# Shaping a nanobody against a Sphingomonadales DNA-binding protein

The starting design is a 126-residue nanobody that sits against a DNA-binding protein from Sphingomonadales, mainly through its CDR2 loop. All structures and binding changes here are computed predictions, not laboratory measurements.

Target: MASTAHVAKSSRRTSPRAPFSASDTLRHKALERLTLAIAKAVESASDDTLADIVGSEDLRHALVIAPRDIAPEAPADLEAIRSARERTAQFREEMAERAGGMFDRAHVAEMLGVSSAAIDKQRQRRQILGVPYGTELRYPAAQFVKGEVLHGLKAVLEAFDDMNPWEQLMMLTTPVDGFGSSPETIFQTLARRPEQKILKQLAGLAASWTA

Starting nanobody: QVQLVESGGGLVQAGGSLRLSCAVSGRTLDGATLGWFRQAPGKEREFVATIHQIAGATLYADSVKGRFTISRDTAKNMVFLQMNSLKIEDTALYYCAVLRAPFTKSDLRASRVDYWGQGTQVTVSS

Backbone model:
């Protein structure tokens, strides 16, 4: 998402500027190093990657493509990538199990008696939580009881603000003290239809995790 | 351990109705899905209908949607399948099942079932 370098824009052909602020010198050195790195990446790139670079209408995209091919991956780099993917898969499987399963959008729409577009709007309005799963969204089952969304869920989801949806699910399914006779999840507390005071406490707890 | 006992199968004429029952004993996992599969002669077991134990969400195979209704009596720990407008193609051995909640309809496969009943035969005649 974030570009390098003001950075990641089209190459310029410009007249040399009169030097000679420290900032101008620094820009020149940065450009020189980036140019060298890009030249190396292009030199080692496959014909397919070169074709993608040449065909790209967006120079920022071209800059992303070029590094993709520049080095043979070291065995440690490949193993690190593989290990990270395995940990992500394990995490998602654990969260799905804690959530009592996941529904796709069409299934939620049918259960709630609304259109699929309405599900998208409910998610956007933070009335329900959807987590990314490949190219689709999945809806944790624990947020529904007897065909309805848990009362008070919106207040908690709003308090998470911009937190990653998988992190939100982790927090919602992690037992906490103080709301029942033994540690229980926020989903479990909401399922008891708590008073407004408790809802405010749950929202405050959720907000505290965004800091 | 979970045990599943089906009842209500039998012989019925096409266009008729039948209600299957499944008594569930023992403890199922939180988030389990209860449902019905069927197996016609020479075919693999196929998904018919499911109901999520907590959420109450139902899902039906396309071939039975609008004709079959799955329901649950939580107090008696029973699952029912009301089968209306029966067709000869509905002839099969019907199994009660407990499975993990699916991500999608394609996850409703026999390999995802944790516990099976013994099955009850439904025969639809012309």
């Amino acid at each position: 998402m974030a570009s390098t370098a003001h950075v990641a824009k089209s190459s310029r052909r410009t007249s040399p500027r009169a030097p000679f602020s420290a900032s101008d010198t620094l820009r020149h050195k940065a450009l020189e190093r980036l140019t060298l790195a890009i030249a190396k990446a292009v030199e080692s790139a496959s014909d397919d990657t070169l074709a993608d670079i040449v065909g790209s209408e967006d120079l920022r995209h071209a800059l992303v493509i070029a590094p993709r091919d520049i080095a043979p991956e070291a065995p440690a780099d490949l193993e690190a990538i593989r290990s990270a993917r395995e940990r992500t898969a394990q995490f998602r499987e654990e969260m799905a199990e804690r959530a009592g399963g996941m529904f796709d959008r069409a299934h939620v729409a049918e259960m709630l008696g609304v259109s699929s577009a309405a599900i998208d709007k409910q998610r956007q309005r933070r009335q329900i939580l959807g987590v990314p799963y490949g190219t689709e969204l999945r809806y944790p089952a624990a947020q529904f009881v007897k065909g309805e969304v848990l009362h008070g869920l919106k207040a908690v989801l709003e308090a998470f603000d911009d937190m990653n949806p998988w992190e939100q699910l982790m927090m919602l399914t992690t037992p906490v003290d103080g709301f029942g006779s033994s540690p229980e999840t926020i989903f479990q507390t909401l399922a008891r239809r708590p008073e407004q005071k408790i809802l405010k406490q749950l929202a405050g707890l959720a907000a505290s995790w965004t800091a | 351990q979970v045990q599943l006992v089906e009842s209500g199968g039998g012989l019925v004429q096409a266009g008729g109705s039948l209600r299957l029952s499944c008594a569930v004993s023992g403890r199922t996992l939180d988030g389990a899905t209860l449902g019905w599969f069927r197996q016609a002669p020479g075919k693999e077991r196929e998904f018919v209908a499911t109901i999520h134990q907590i959420a109450g969400a139902t899902l039906y195979a396309d071939s039975v949607k609008g004709r079959f209704t799955i329901s649950r009596d939580t107090a008696k720990n029973m699952v029912f399948l009301q089968m209306n407008s029966l067709k000869i193609e509905d002839t099969a051995l019907y199994y009660c099942a407990v499975l993990r909640a699916p991500f999608t309809k394609s996850d409703l496969r026999a390999s995802r079932v944790d516990y099976w009943g013994q099955g009850t035969q439904v025969t639809v005649s012309s």

Numbering runs sequentially along each chain, without an antibody scheme. In CDR2, H52 hydrogen-bonds to the backbone of target G100 and rests against target F103 and A141. Binder I54 and A55 pair their backbones with the target's K146–G147 loop, while A57, T58 and L59 gather around target H107. Framework K65 forms a salt bridge with target E110, and the binder's own F103, in CDR3, lies on target A96 and M102.

Each round makes one or more swaps in the parent, the best design so far.

## The CDR3 contact and the CDR2 loop

Would trading the parent for the F103L variant improve the binder? No, the prediction is a lateral change. The binder's ring packs against target A96 and M102, whereas leucine only grazes them and their neighbours, so the ring seems dispensable. The parent stays.

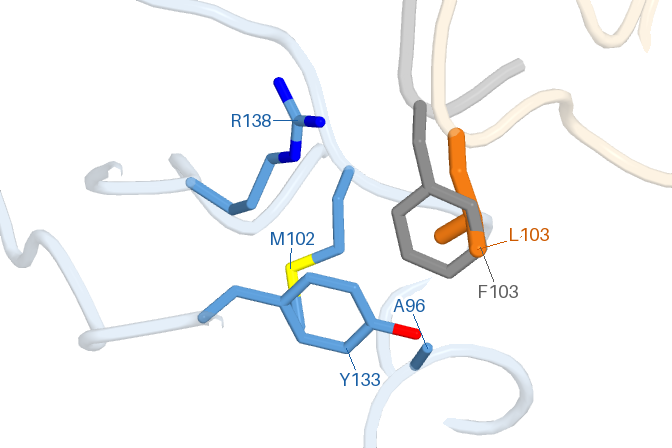
Binder F103L, with the old side chain in gray, the new one in orange, and target A96, M102, Y133 and R138 in blue. These views use one predicted model apiece and draw its polar contacts as dashes; some don't hold up in repeat predictions, and the text doesn't count them.

Is the combination of A55Y, A57M, A101Q and F103S harmful or helpful? Very harmful, by prediction, and it is dropped. The variant has no reliable placement on the target. In the parent, binder A55 and A57 both nestle against target F103, so crowding is plausible, but no single swap can be blamed.

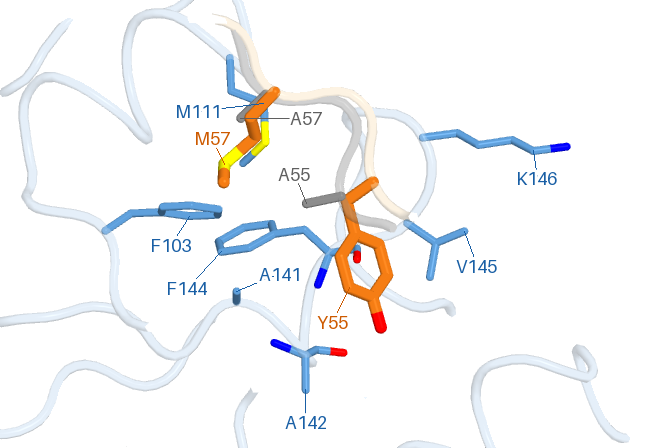
A55Y and A57M, overlaid on the parent's pose, near target F103, M111 and F144.

Is this binder improved by L59T with F103Y? It appears not; predicted binding hardly changes, and the parent stays. Threonine exchanges leucine's packing against target H107 for a hydrogen bond to it, while tyrosine keeps a ring on target A96 and M102. Both sites seem able to accept a hydroxyl group.

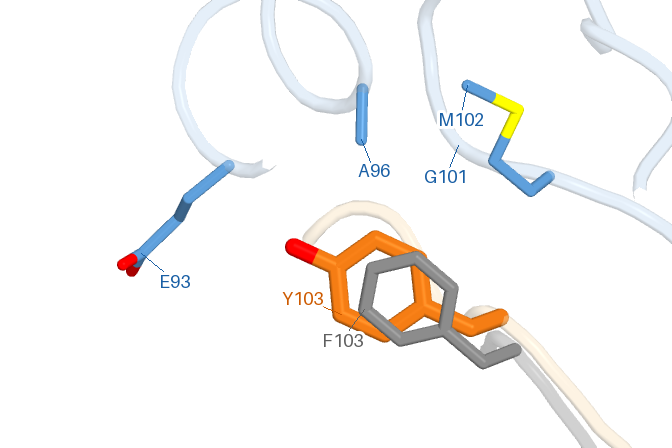
Binder F103Y near target E93, A96 and M102, with the parent overlaid on the variant's pose.

Could I54P weaken the interaction? Unlikely; it is expected to stay similar, so the parent is retained. The backbone hydrogen bond with target K146 survives. Proline has no amide hydrogen to donate, which suggests that position 54 makes this bond through its carbonyl.

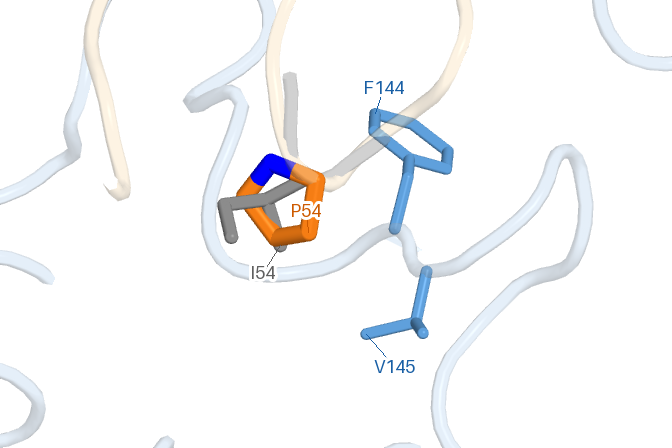
I54P beside target F144 and V145.

Would A55W give a better design? No, a large predicted setback, with no dependable binding geometry. Alanine fits against target F103 and F144 while its backbone bonds to target K146 and G147. A bulky indole probably prevents so close an approach, and alanine stays.

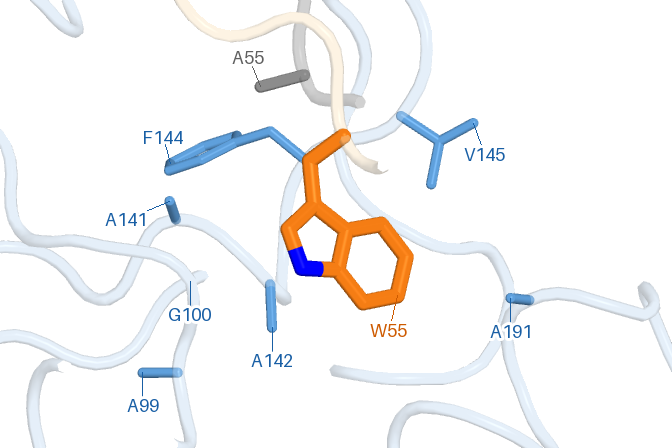
A55W among target A141, A142, F144 and V145.

Do A57V and F103Y together help or harm? They harm predicted binding severely, leave the placement uncertain and are discarded. Tyrosine is tolerated alongside L59T, so suspicion falls on valine, whose branch may crowd the spot where alanine meets target F103, H107 and M111.

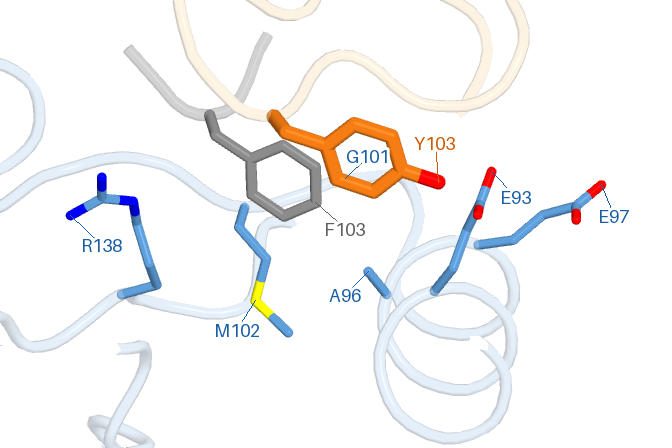
Binder F103Y with target A96, E97, M102 and R138.

Does pairing G31D with A55K improve the binder? It appears not; modelled binding worsens sharply, no clear pose emerges, and neither swap is kept. G31, in CDR1, only brushes target G100, whereas A55 is closely packed. A long, charged lysine probably suits that aromatic site poorly, though the aspartate may contribute too.

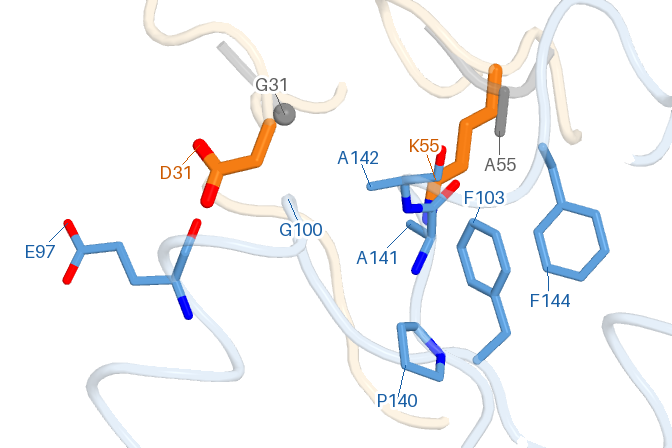
A55K and G31D, overlaid on the parent's pose, near target E97, G100, F103 and F144.

Could H52S with L59H weaken the interaction? Yes, it is predicted to weaken greatly, and the parent stands. The variant cannot be placed with confidence. Serine is probably too short to replace histidine against target G100, F103 and A141, but the simultaneous change beside target H107 clouds the cause.

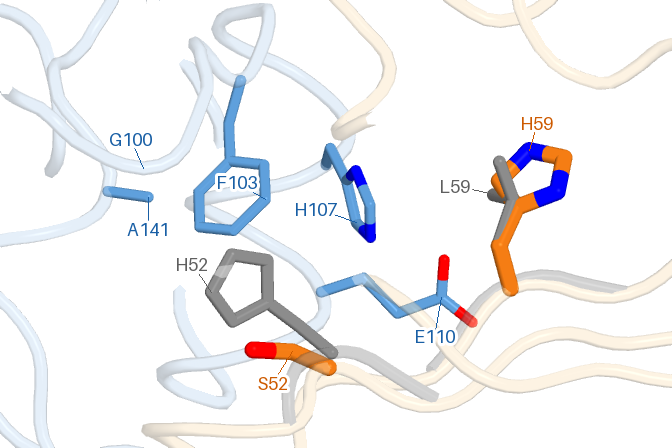
H52S and L59H, overlaid on the parent's pose, with target G100, F103, H107 and A141.

## Position 54 and the flanking loops

Would moving to the I54R variant improve on the parent? Yes, a predicted improvement, and it becomes the parent. The backbone bond with target K146 remains, while arginine adds packing against target V145 and a hydrogen bond to the backbone of target A142. Its long stem and polar tip seem well matched to a nonpolar side chain with a carbonyl nearby.

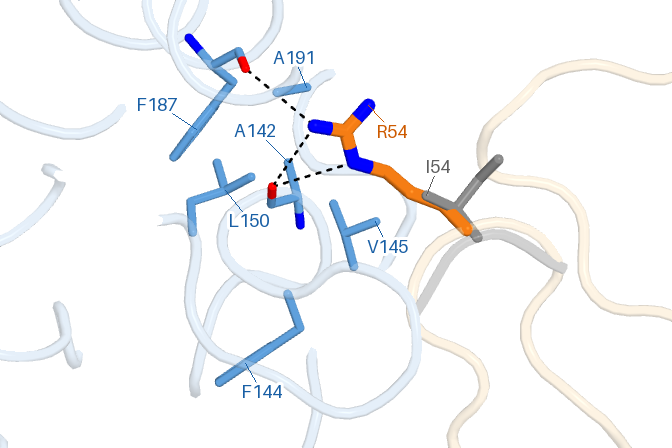
I54R with target A142, F144, V145 and F187.

Is R54M with F103I harmful or helpful? Helpful, according to the prediction, and both swaps carry forward. Methionine keeps the contacts with target V145 and K146 but gives up the bond to A142, and binder A55 loses its bond with target K146.

In the arginine parent, the CDR3 phenylalanine only skims the target. Isoleucine settles against target A96, M102 and Y133 and makes a backbone hydrogen bond to target R138. This closer fit may outweigh the CDR2 losses, although the swaps are not tested separately.

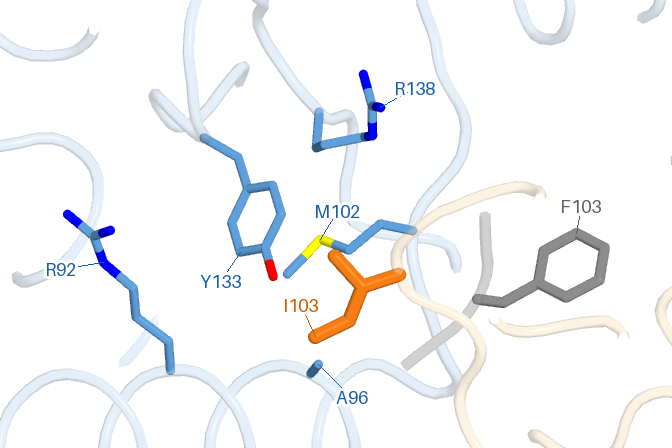
Binder F103I near target A96, M102, Y133 and R138, with the parent overlaid on the variant's pose.

Is the binder improved by G31L, Q53E, M54R and P102Y together? It appears so; predicted binding strengthens, and this variant is the new parent. Leucine lies against target G100 and A142, a surface that glycine hardly reaches. Arginine regains its bond to target A142 and also packs against it. Binder A55 recovers its bond with target K146, and binder A101 now rests on target G100.

Position 53 makes no lasting target contact before or after, and binder Y102 keeps proline's backbone bond with target M102. The new contacts point toward positions 31 and 54, but the credit belongs to the set.

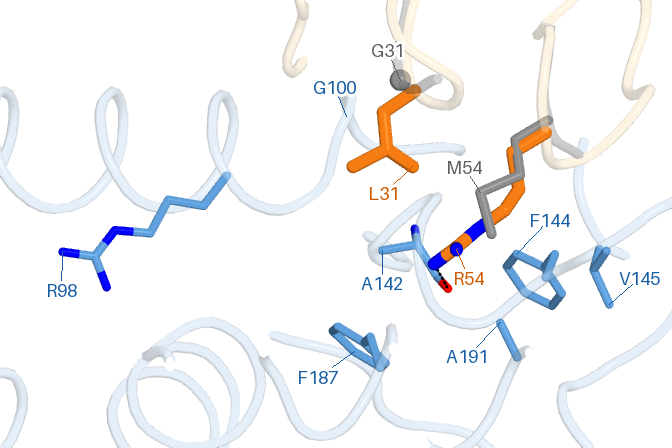
M54R and G31L with target G100, A142 and V145.

## The CDR2 face and its neighbours

Could H52I, R54F, A55V and A101T weaken the interaction? Yes, the predicted loss is large, no trustworthy pose remains, and the set is dropped. It removes the side chains that hydrogen-bond to target G100 and A142, and adds branching at two packed alanines. Any of these changes could be responsible.

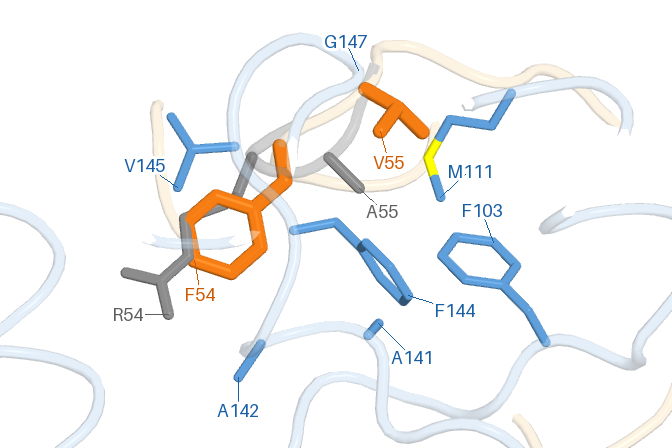
R54F and A55V near target F103, A142, F144 and V145.

Would A57V alone improve on the parent? No, it is a computed setback, so alanine stays. Valine still touches target F103, H107 and M111, but binder A55 loses its packing on target F144 and its bond with K146, and binder T58 loses its bond to target H107. The extra bulk seems to nudge CDR2 out of place, and new contacts from binder I103 to target R92 and R138 do not compensate.

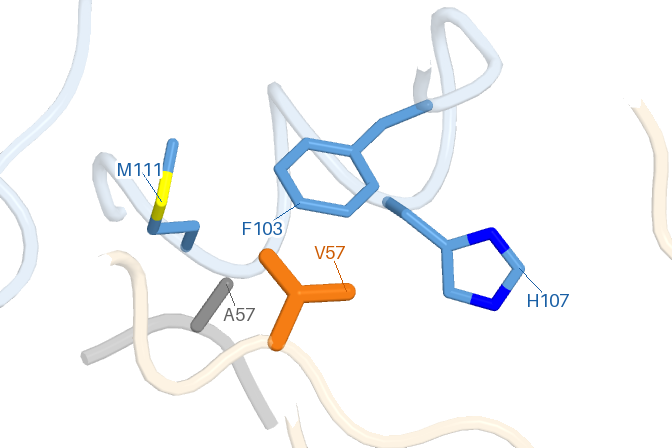
A57V against target F103, H107 and M111.

Are R54Y, T58K, L59N and I103Y helpful or harmful as a group? Very harmful in the model, with no settled placement, and none is kept. The swaps alter the parent's contacts around target A142, H107 and Y133 all at once, so the cause cannot be traced.

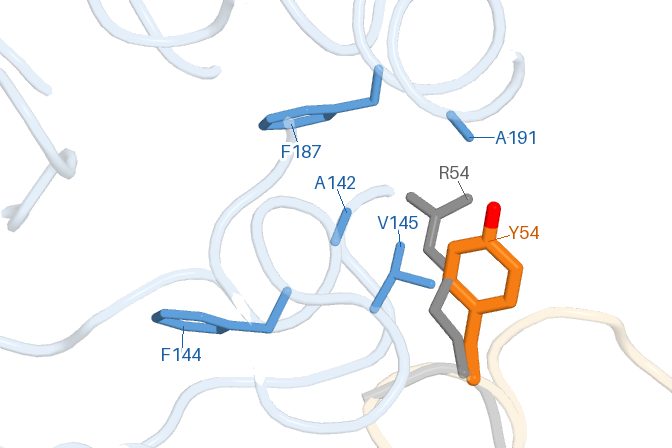
R54Y beside target A142, V145 and F187.

Is the binder improved by R54W? It appears not; predicted binding worsens, and arginine stays. Tryptophan retains arginine's partners, adds a hydrogen bond to the backbone of target F144, and reaches target F187, Q188 and A191. The contacts do not explain the loss, a reminder that a larger footprint need not mean a better design.

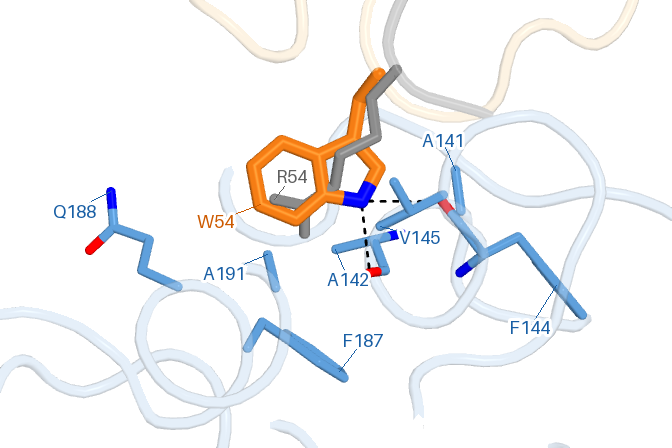
R54W with target A142, F144, F187, Q188 and A191.

Could A57I weaken the interaction? Yes, it is expected to, and the swap is set aside. Isoleucine keeps alanine's neighbours, and binder I103 gains packing on target R138. However, binder A55 loses contact with target F144 and its backbone bonds with target K146 and G147. As with valine, a branched residue at 57 appears to fit at its neighbour's expense.

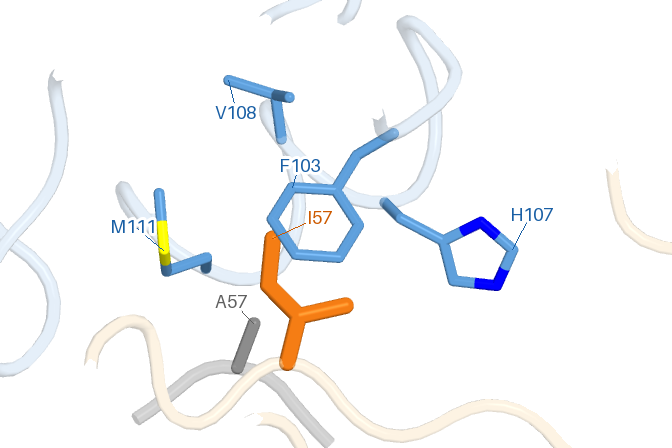
A57I among target F103, H107, V108 and M111.

Would the A55L variant make a better parent? No, it is a major predicted setback, without a reliable pose. Leucine is nonpolar, like target F103 and F144 beside it, so size is the likely problem, as with tryptophan. Alanine remains.

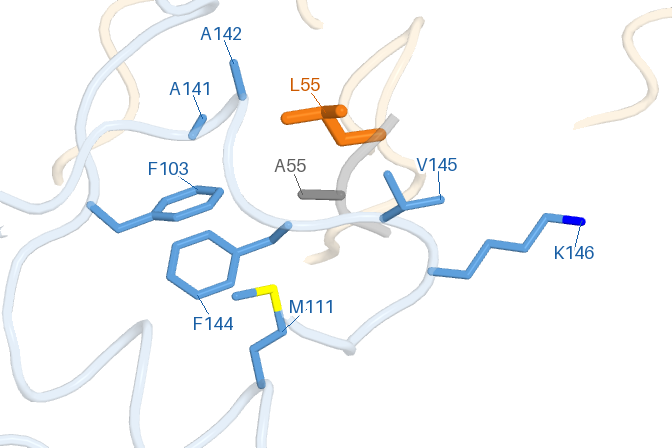
A55L near target F103, F144 and K146.

Is L31P with T104V harmful or helpful? Strongly harmful, by prediction, and the parent is kept. Proline holds on to target G100 but loses leucine's contact with target A142, and binder R54 loses both its bond and its packing there. Valine packs against target R138, which threonine only grazes. Leucine may help hold arginine at A142, though this pair cannot establish that.

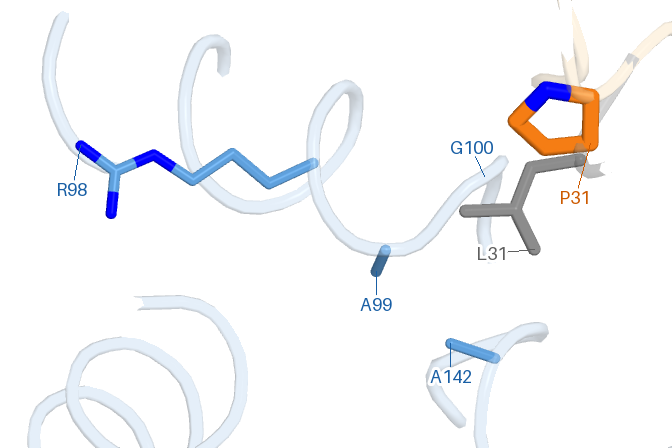
L31P with target R98, A99, G100 and A142.

## The whole interface

The best design carries G31L, Q53E, I54R, P102Y and F103I. Its predicted binding is far better than the starting design's, and its interface is modelled with moderate confidence.

Final nanobody: QVQLVESGGGLVQAGGSLRLSCAVSGRTLDLATLGWFRQAPGKEREFVATIHERAGATLYADSVKGRFTISRDTAKNMVFLQMNSLKIEDTALYYCAVLRAYITKSDLRASRVDYWGQGTQVTVSS

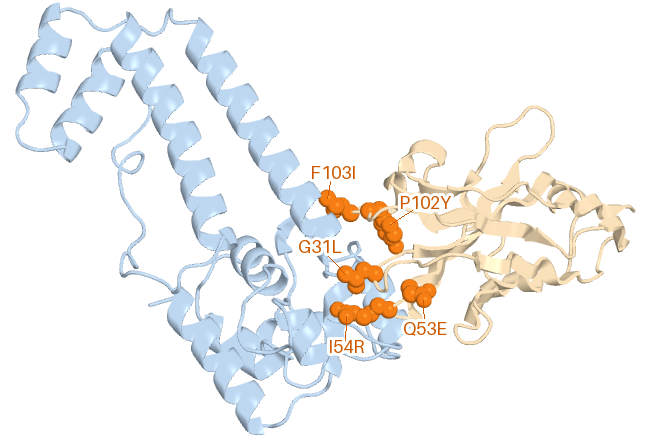
The final complex, with the target in pale blue, the binder in pale orange and the side chains that differ from the start as orange spheres.

The predictions favor a CDR2 that lies close enough to pair its backbone with target K146 and G147. That calls for alanine at binder positions 55 and 57, since every variant with something larger at either fares worse. H52 is worth keeping against target G100, F103 and A141, although it is only ever replaced alongside other swaps. Binder T58 and L59 hold target H107, and threonine appears tolerable at 59.

Around that core, the predictions favor a long, flexible side chain at 54 lying on target V145, with arginine the best supported. They also favor aliphatic residues on the flanks: leucine at 31 against target G100 and A142, and isoleucine at 103 against target A96, M102 and Y133, though both gains come in combinations. Avoid bulk at 55 and 57 and tryptophan at 54, and be wary of other aromatics at 54 and of proline at 31.